# Reshaping a nanobody against holo-[acyl-carrier-protein] synthase

The target is bacterial holo-[acyl-carrier-protein] synthase, the enzyme that attaches a phosphopantetheine arm to acyl carrier protein. The site is largely helical, bordered by a strand and a loop, and mixes many lysines and arginines with hydrophobic and a few acidic residues.

Target sequence: MQTAHIGTDIIEISRIRKAIKAHSQRILNKIFTKREQEYCLSLTNPYPSFAARFAAKEAVAKALGTGIGKVVRWKDIEILKSSKHPEVYLPERVYKELGISKVLLSISHSREYATAVAVTLI

Starting nanobody: DVQLVESGGGLVQAGGSLRVSCAASGRTSSIDDMGWFRQAPGKEREFVAAIMIFFERPYYADSVKGRFTISRDSAKNTVYLQMNSLKPEDTAVYYCAADRNTNGYFAFYEGAYNYWGQGTQVTVSS

Predicted structure:
Amino acid sequence: MQTAHIGTDIIEISRIRKAIKAHSQRILNKIFTKREQEYCLSLTNPYPSFAARFAAKEAVAKALGTGIGKVVRWKDIEILKSSKHPEVYLPERVYKELGISKVLLSISHSREYATAVAVTLI
Amino acid sequence: DVQLVESGGGLVQAGGSLRVSCAASGRTSSIDDMGWFRQAPGKEREFVAAIMIFFERPYYADSVKGRFTISRDSAKNTVYLQMNSLKPEDTAVYYCAADRNTNGYFAFYEGAYNYWGQGTQVTVSS
């Protein structure tokens, strides 16, 4: 069994709301894929879902050991809702370059905070 | 364009503290990220700390976590690096950097930054 790595992140939903209202499409296009934006904006209150995806991308990047940067960019990490769990999509090159087989993700939020935990499997 | 001016470098004894500043001027309203890199003689420039302005979220290199704090004064378009518990290994020229690019790169990647200051020398004596 190969070593698994874990990453976690938490963010105030109000920080996400404030940033999106102040910078609108510019910040959305920097951080979120088109599919992520379409899903979140379809909700009556999109900000918890945006905040959860931001925290998830941070958690995944920490679990990968790279952070967001040269190897993994913001939009290389795509968080999509499935019927049971949020699912993480990464480019195949990231799996190969880092020698990982799978990324597991869990997200949660309250009224004020969104949090995520990511685990990599080798 | 954006111009960055560092200040506050100097000589300090090991275990001491120093605060460096980076003032941004020009077309600063579109700056996404600001950060600090450092270069010691004969070494490659390395990441120190950055702040993602949109979310006011700081990021640190492992070597400085717990010792250095990055902060921002939005009214002055100035980023600070408070350096505590300084070690001789922290001796370097500290460069301020800023990014107006939305290409999806961030903080730890030197190539993500479009604008650079001239640097300020920090020397930590033993």

Residues are numbered sequentially along each chain, not by an antibody scheme. Every replacement is in the binder, and each step is compared with the running best. All structures and outcomes come from computational prediction, not measurement.

## N103E

Asn103 in CDR3 only brushes the target's Arg73. What does an acid do here? The modelled interaction is essentially unchanged, and the starting design remains the running best. Glu103 stays at the fringe of Arg73 and forms no salt bridge in this model.

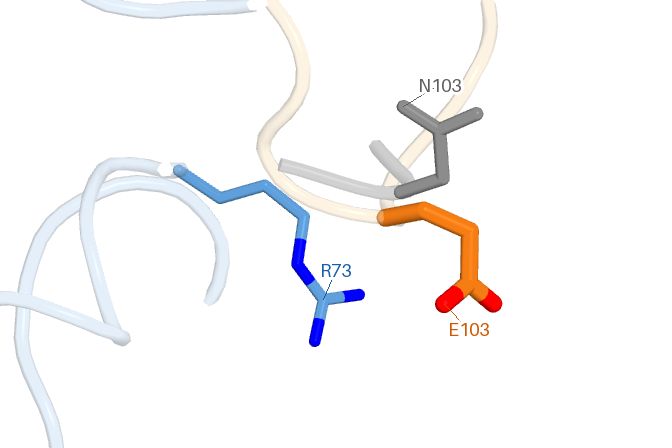
N103E beside Arg73, with the old side chain gray, the new one orange and the target's residues blue. Dashes in these pictures mark polar contacts in a single prediction; the discussion ignores those that don't recur across predictions.

## N101R

Asn101 in CDR3 grazes the target's Lys30. How does arginine compare? It is computed to be unfavorable and is dropped. Arg101 makes no firmer contact, and the binder's Gly104 loses its backbone hydrogen bond to the target's Trp74. A positive charge beside lysine may unsettle the loop.

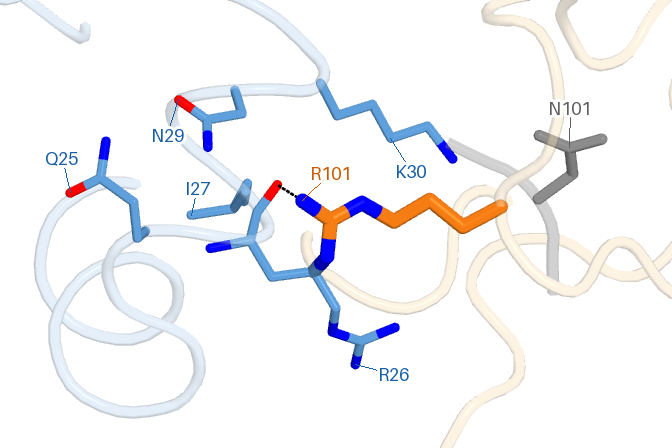
N101R with the target's Arg26, Ile27 and Lys30.

## D33G

Asp33 in CDR1 forms a salt bridge with the target's Lys30. What happens without its side chain? The predicted loss is large, and Asp33 stays. The variant cannot be placed on the target reliably, so any explanation is tentative: glycine removes the charge pair and may also loosen the loop.

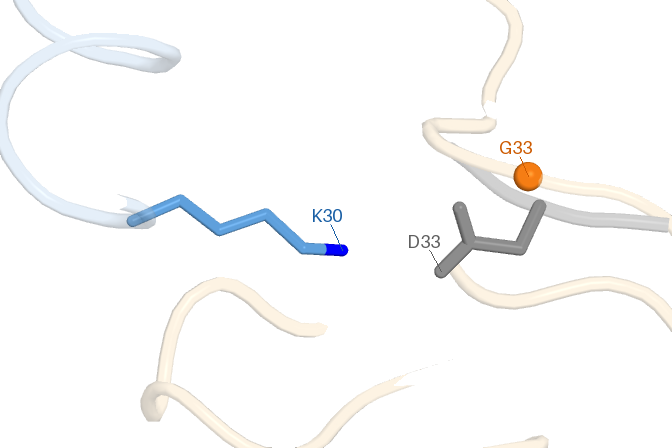
D33G with the target's Lys30.

## D32Q/F55R

Asp32 in CDR1 pairs with the target's Arg26 and Lys30. Phe55 in CDR2 lies against the target's Ile11, Arg15, Ile16, Ala19, Ile27 and Phe54. How do glutamine and arginine fare? The modelled interaction gets much weaker, with no trustworthy binding position, and both are discarded. Removing salt bridges or putting charge into a hydrophobic pocket could each be responsible.

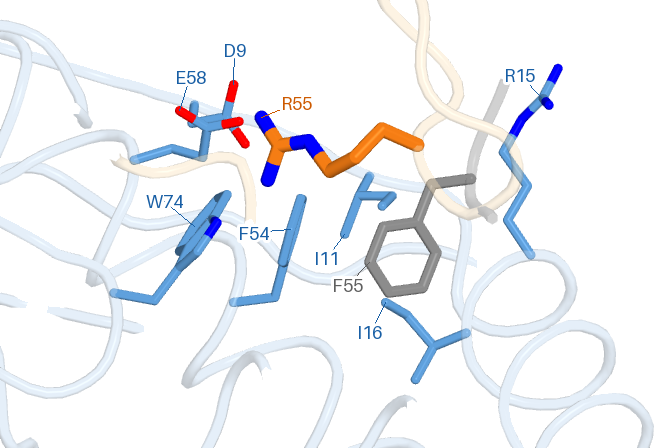
F55R, laid onto the earlier design's pose, with the target's Ile11, Arg15, Ile16 and Phe54.

## F55L/N103E

Phe55 occupies that pocket, while Asn103 skims the target's Arg73. What if leucine and glutamate come in together? The pair brings a predicted gain and becomes the running best. Leu55 keeps a backbone hydrogen bond to the target's Arg15 and nestles against Arg15, Ile16, Ala19 and Phe54, while Glu103 remains peripheral. Since N103E alone made no difference, leucine probably supplies the gain, perhaps by fitting more easily than a rigid ring.

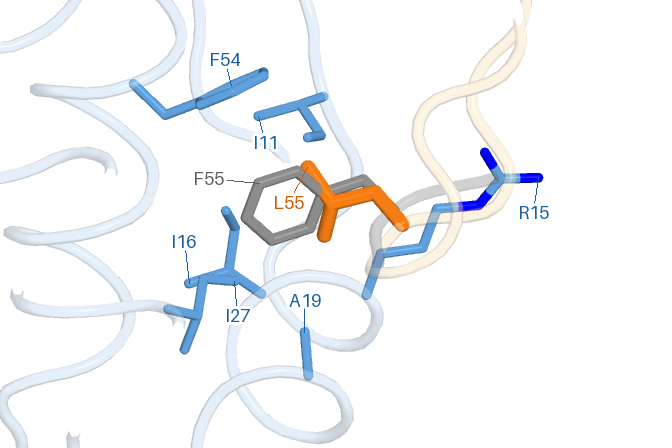
F55L among the target's Ile11, Arg15, Ile16, Ala19, Ile27 and Phe54.

## R100T

Arg100 in CDR3 has no consistent contact with the target. Does exchanging it for threonine matter? The modelled interaction gets stronger, and Thr100 joins the running best. It has no lasting contact either, though the binder's Ser29 gains a backbone hydrogen bond to the target's Arg26. The effect seems indirect, possibly through loop shape or less positive charge facing a basic surface.

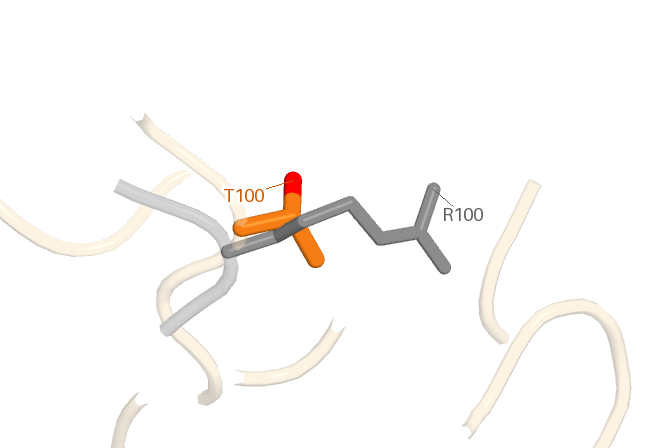
R100T, with no target residue close enough to be drawn.

## F106Y

In the running best, Phe106 in CDR3 only skirts the target's Ile68 and Gly69. What does an added hydroxyl do? It is computed to be favorable and is carried forward. Tyr106 hydrogen-bonds to the backbone of the target's Lys57 and settles against Ala61, Arg73, Trp74 and Ile77. The hydroxyl likely anchors the ring in a hollow that phenylalanine leaves unused.

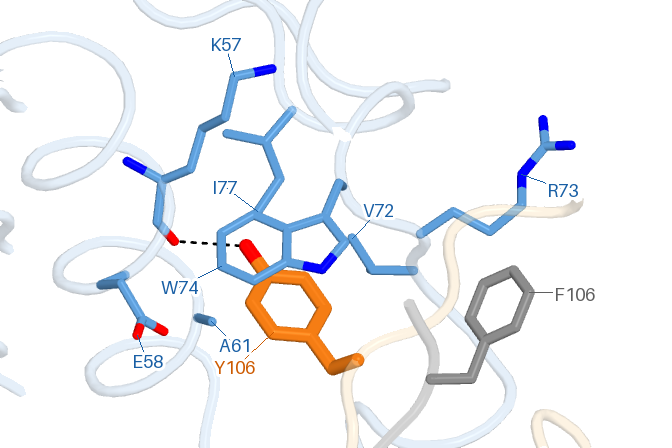
F106Y with the target's Lys57, Ala61, Arg73, Trp74 and Ile77.

## I31L/Y106K

Ile31 in CDR1 lightly meets the target's Arg26, and Tyr106 sits in the hollow just described. What follows from leucine and lysine? The result is a large predicted loss, and neither is kept. Leu31 remains marginal. Lys106 pairs with the target's Glu58 and touches Ile68 and Trp74, but lacks the bond to Lys57. The salt bridge probably cannot make up for the anchored ring, although I31L may contribute.

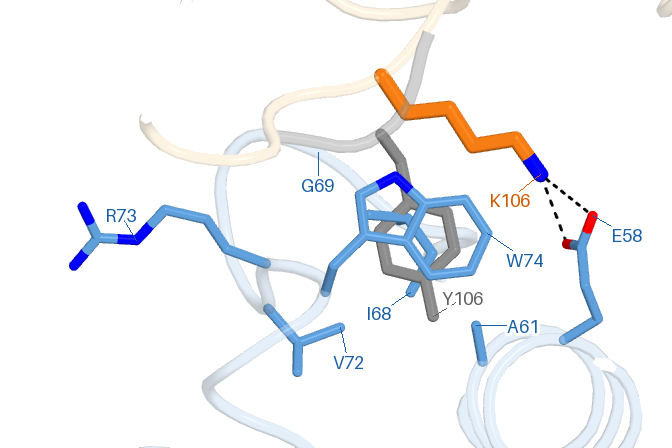
Y106K with the target's Glu58, Ala61, Ile68 and Trp74.

## L55I

Leu55 now contacts the target's Ile11, Arg15, Ile16, Ala19 and Phe54. Can the pocket tell it from its isomer? The modelled interaction hardly moves, and leucine stays. Ile55 retains the backbone bond to Arg15 but packs only against the target's Phe54. These sparser contacts do not explain the even result.

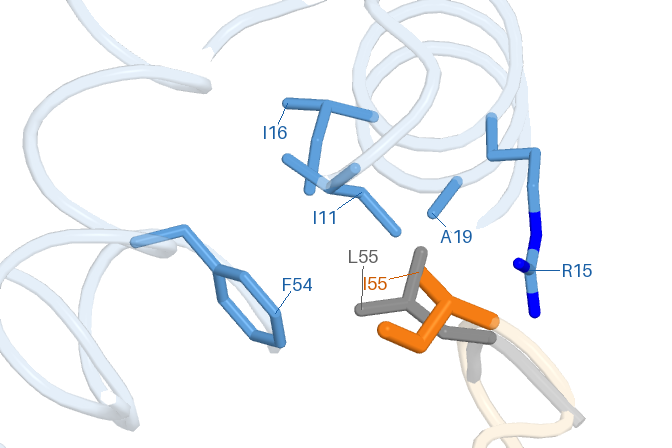
L55I among the target's Ile11, Arg15, Ile16, Ala19 and Phe54.

## D32Q/E56G

Asp32 bridges the target's Arg26 and Lys30, while Glu56 in CDR2 just reaches its Arg15. What happens when both become neutral? This is computed to be strongly unfavorable, so both acids remain. Gln32 makes a hydrogen bond to Lys30 in place of the salt bridges, and Gly56 stays marginal. Lost charge pairing is a plausible cause, but the replacements cannot be separated.

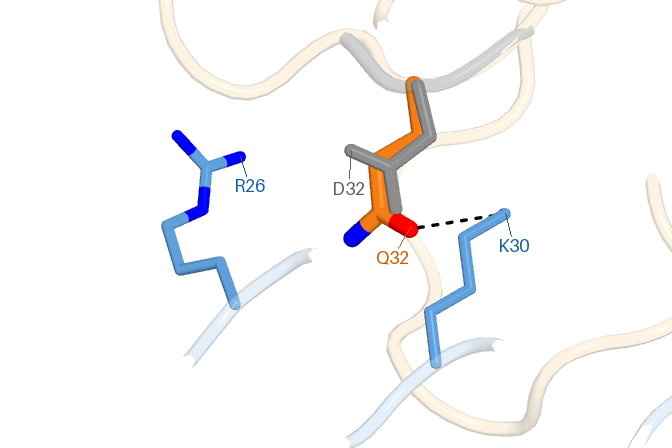
D32Q with the target's Arg26 and Lys30.

## F54Y

The binder's Phe54, in CDR2, rests on the target's His23, Arg26, Ile27 and Lys30. What does a hydroxyl do on this ring? There is no clear predicted gain or loss, and phenylalanine is retained. Tyr54 adds a hydrogen bond to Arg26 but gives up Lys30, changes that may roughly cancel.

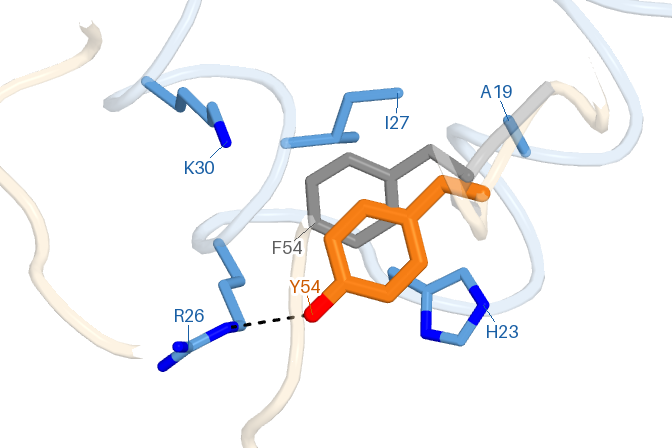
F54Y with the target's His23, Arg26, Ile27 and Lys30.

## Y105L/Y109Q

In CDR3, Tyr105 lies on the target's Arg73, and Tyr109 covers its Gly69 and Lys70. How do leucine and glutamine serve instead? The modelled interaction gets far weaker, and both tyrosines stay. Leu105 scarcely reaches Arg73, and Gln109 holds only Lys70. The hydrogen bonds from the binder's Gly104 and Tyr106 also vanish, suggesting that one or both rings help seat the loop.

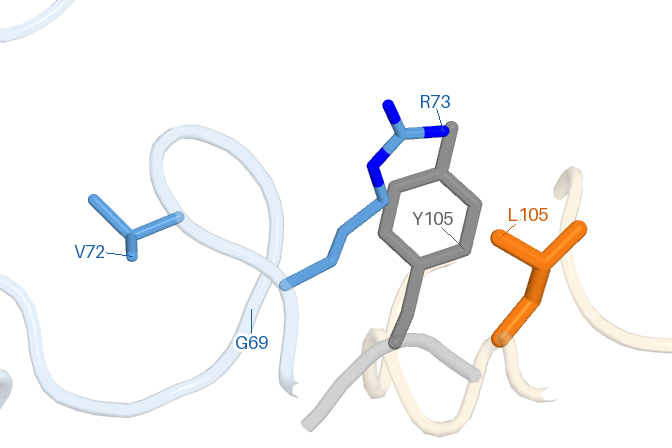
Y105L with the target's Gly69, Val72 and Arg73.

## R57V/Y59N

Arg57 in CDR2 forms salt bridges with the target's Asp9 and Glu58 and bonds to the backbone of Ile10, though it also lies near the like-charged Lys62. The binder's Tyr59 hydrogen-bonds to Glu58. What do shorter side chains achieve? A large predicted loss follows, and the pair is set aside. Val57 and Asn59 make only glancing contacts. Dismantling this polar network likely outweighs any relief from repulsion, though each replacement's share is unknown.

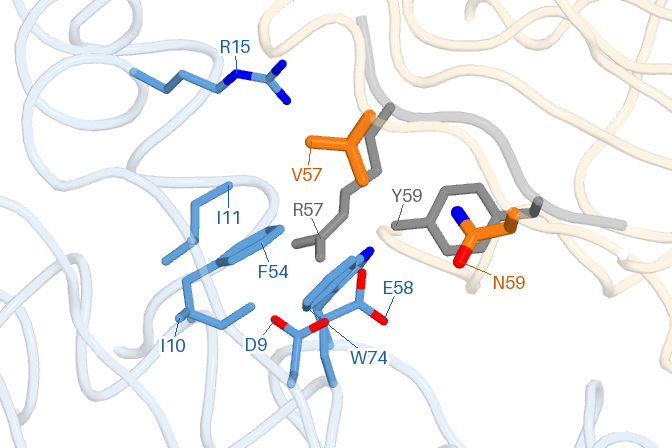
R57V/Y59N with the target's Asp9, Ile10, Ile11 and Glu58.

## F54L/Y109E

The binder's Phe54 lies along the target's His23, Arg26, Ile27 and Lys30, and Tyr109 over its Gly69 and Lys70. What comes of leucine and glutamate? They are computed to be highly unfavorable and are not adopted. Leu54 keeps all those partners except Lys30. Glu109 touches Lys70 without a salt bridge, and the binder's Gly104 and Tyr106 again lose their hydrogen bonds. That pattern points toward position 109 without clearing F54L.

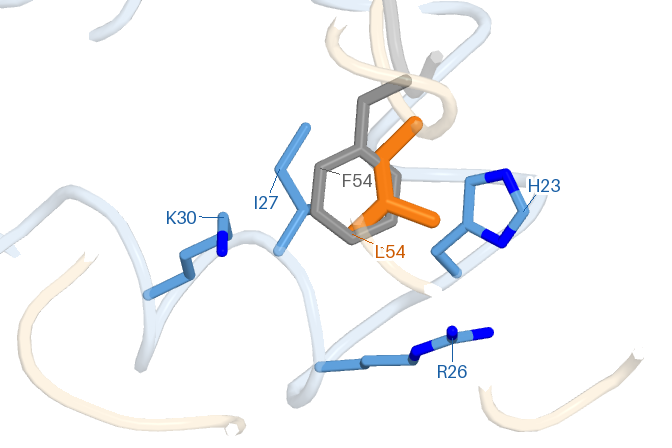
F54L with the target's His23, Arg26, Ile27 and Lys30.

## Y109D

Tyr109 leans on the target's Gly69 and Lys70. How does aspartate do on its own? The modelled interaction weakens sharply, so tyrosine remains. Asp109 meets Lys70 but forms no charge pair, and the bonds from the binder's Gly104 and Tyr106 disappear. A short acid seems to disturb CDR3 well beyond its own position.

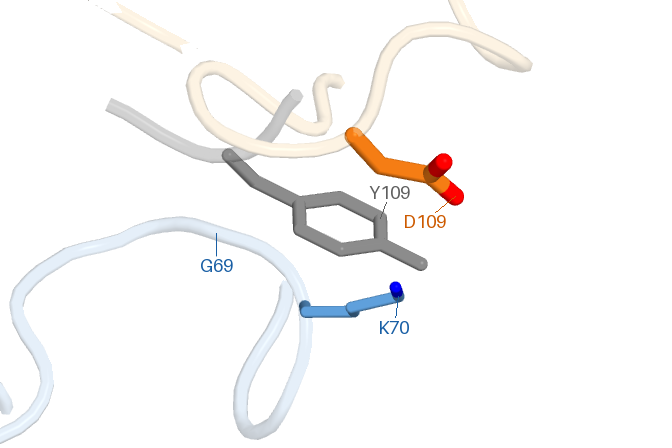
Y109D with the target's Gly69 and Lys70.

## E56I/E103W

Glu56 is at the edge of the target's Arg15, and in the running best Glu103 now forms a salt bridge with its Arg73. What do hydrophobic side chains bring? The predicted loss is large, and both glutamates stay. Ile56 gains a backbone bond to Arg15, but Trp103 only grazes Arg73, and the Gly104 and Tyr106 hydrogen bonds are lost. Either the removed negative charge or the added bulk could be the cause.

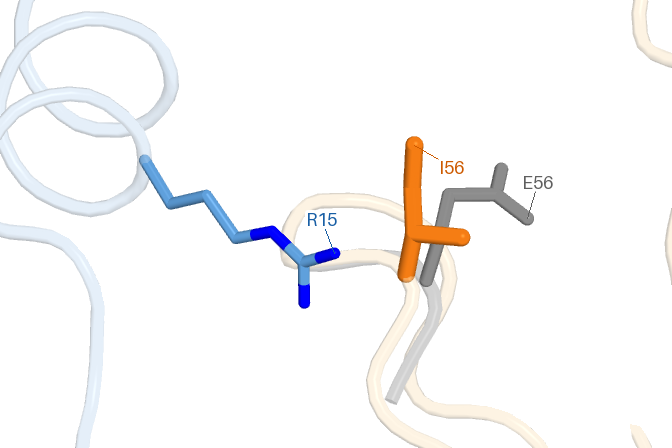
E56I with the target's Arg15.

## Y109A

What if Tyr109, spread across the target's Gly69 and Lys70, is trimmed to alanine? This is computed to be unfavorable and is not kept. Ala109 hardly reaches Gly69, but the neighboring hydrogen bonds survive. As alanine costs less than aspartate, the ring probably provides useful packing, while an acid here adds a penalty of its own.

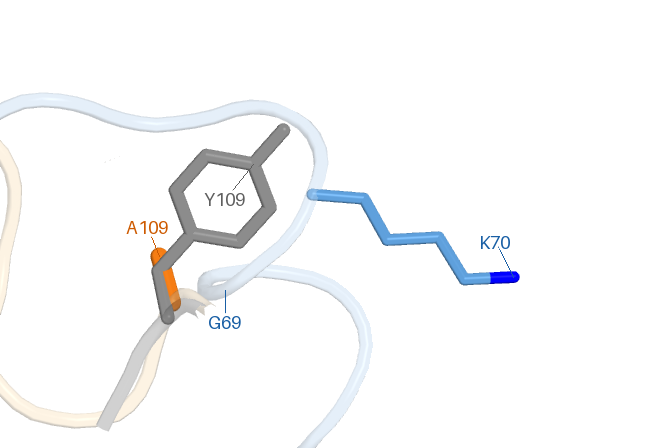
Y109A with the target's Gly69 and Lys70.

## G104D

Gly104 in CDR3 bonds backbone to backbone with the target's Trp74. What does a side chain do here? The modelled interaction gets much weaker, and glycine is retained. Asp104 loses that bond and only brushes the target's Lys30, while the binder's Tyr106 lets go of Lys57, Ala61 and Ile77. The loop probably needs glycine's small size or backbone freedom.

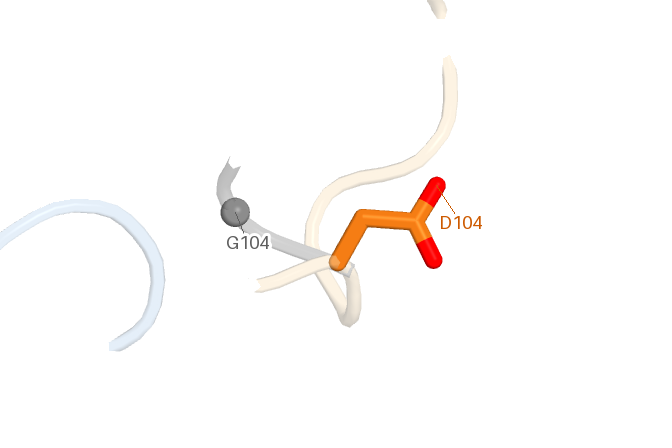
G104D, with the old binder laid onto the new pose and no target residue close enough to be drawn.

## What this target wants from a binder

The best design overall carries F55L/R100T/N103E/F106Y. Its predicted binding is far stronger than that of the start, and its interface is modelled with confidence.

Final nanobody: DVQLVESGGGLVQAGGSLRVSCAASGRTSSIDDMGWFRQAPGKEREFVAAIMIFLERPYYADSVKGRFTISRDSAKNTVYLQMNSLKPEDTAVYYCAADTNTEGYYAFYEGAYNYWGQGTQVTVSS

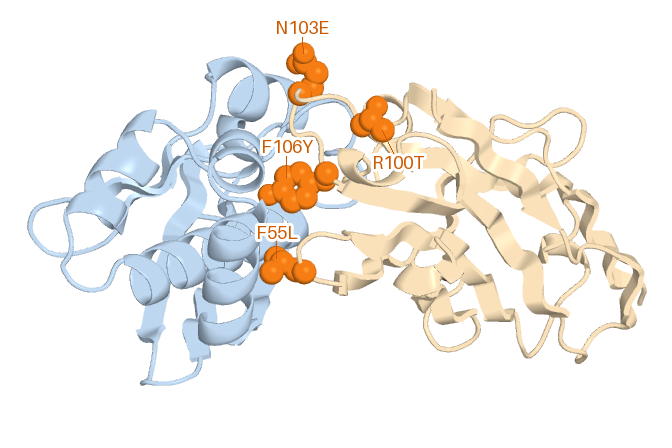
The whole final complex, with the target pale blue, the binder pale orange and the side chains that differ from the start as orange spheres.

In CDR1, the predictions favor acids at 32 and 33 facing the target's Arg26 and Lys30. In CDR2, they favor phenylalanine or tyrosine at 54, leucine or isoleucine in the pocket at 55, and Arg57 with Tyr59 against the target's Asp9 and Glu58. The evidence for 32, 57 and 59 comes only from paired replacements.

In CDR3, they favor threonine over arginine at 100, glycine at 104 for the backbone bond to the target's Trp74, and tyrosine at 106 to reach the backbone of its Lys57. Tyrosine also suits 109 and, less certainly, 105.

The predictions argue against arginine at 101, aspartate at 104 or 109, and stripping the CDR1 acids. Although this surface is basic, they favor acids where a salt bridge actually forms, and not in place of the residues that seat the loop.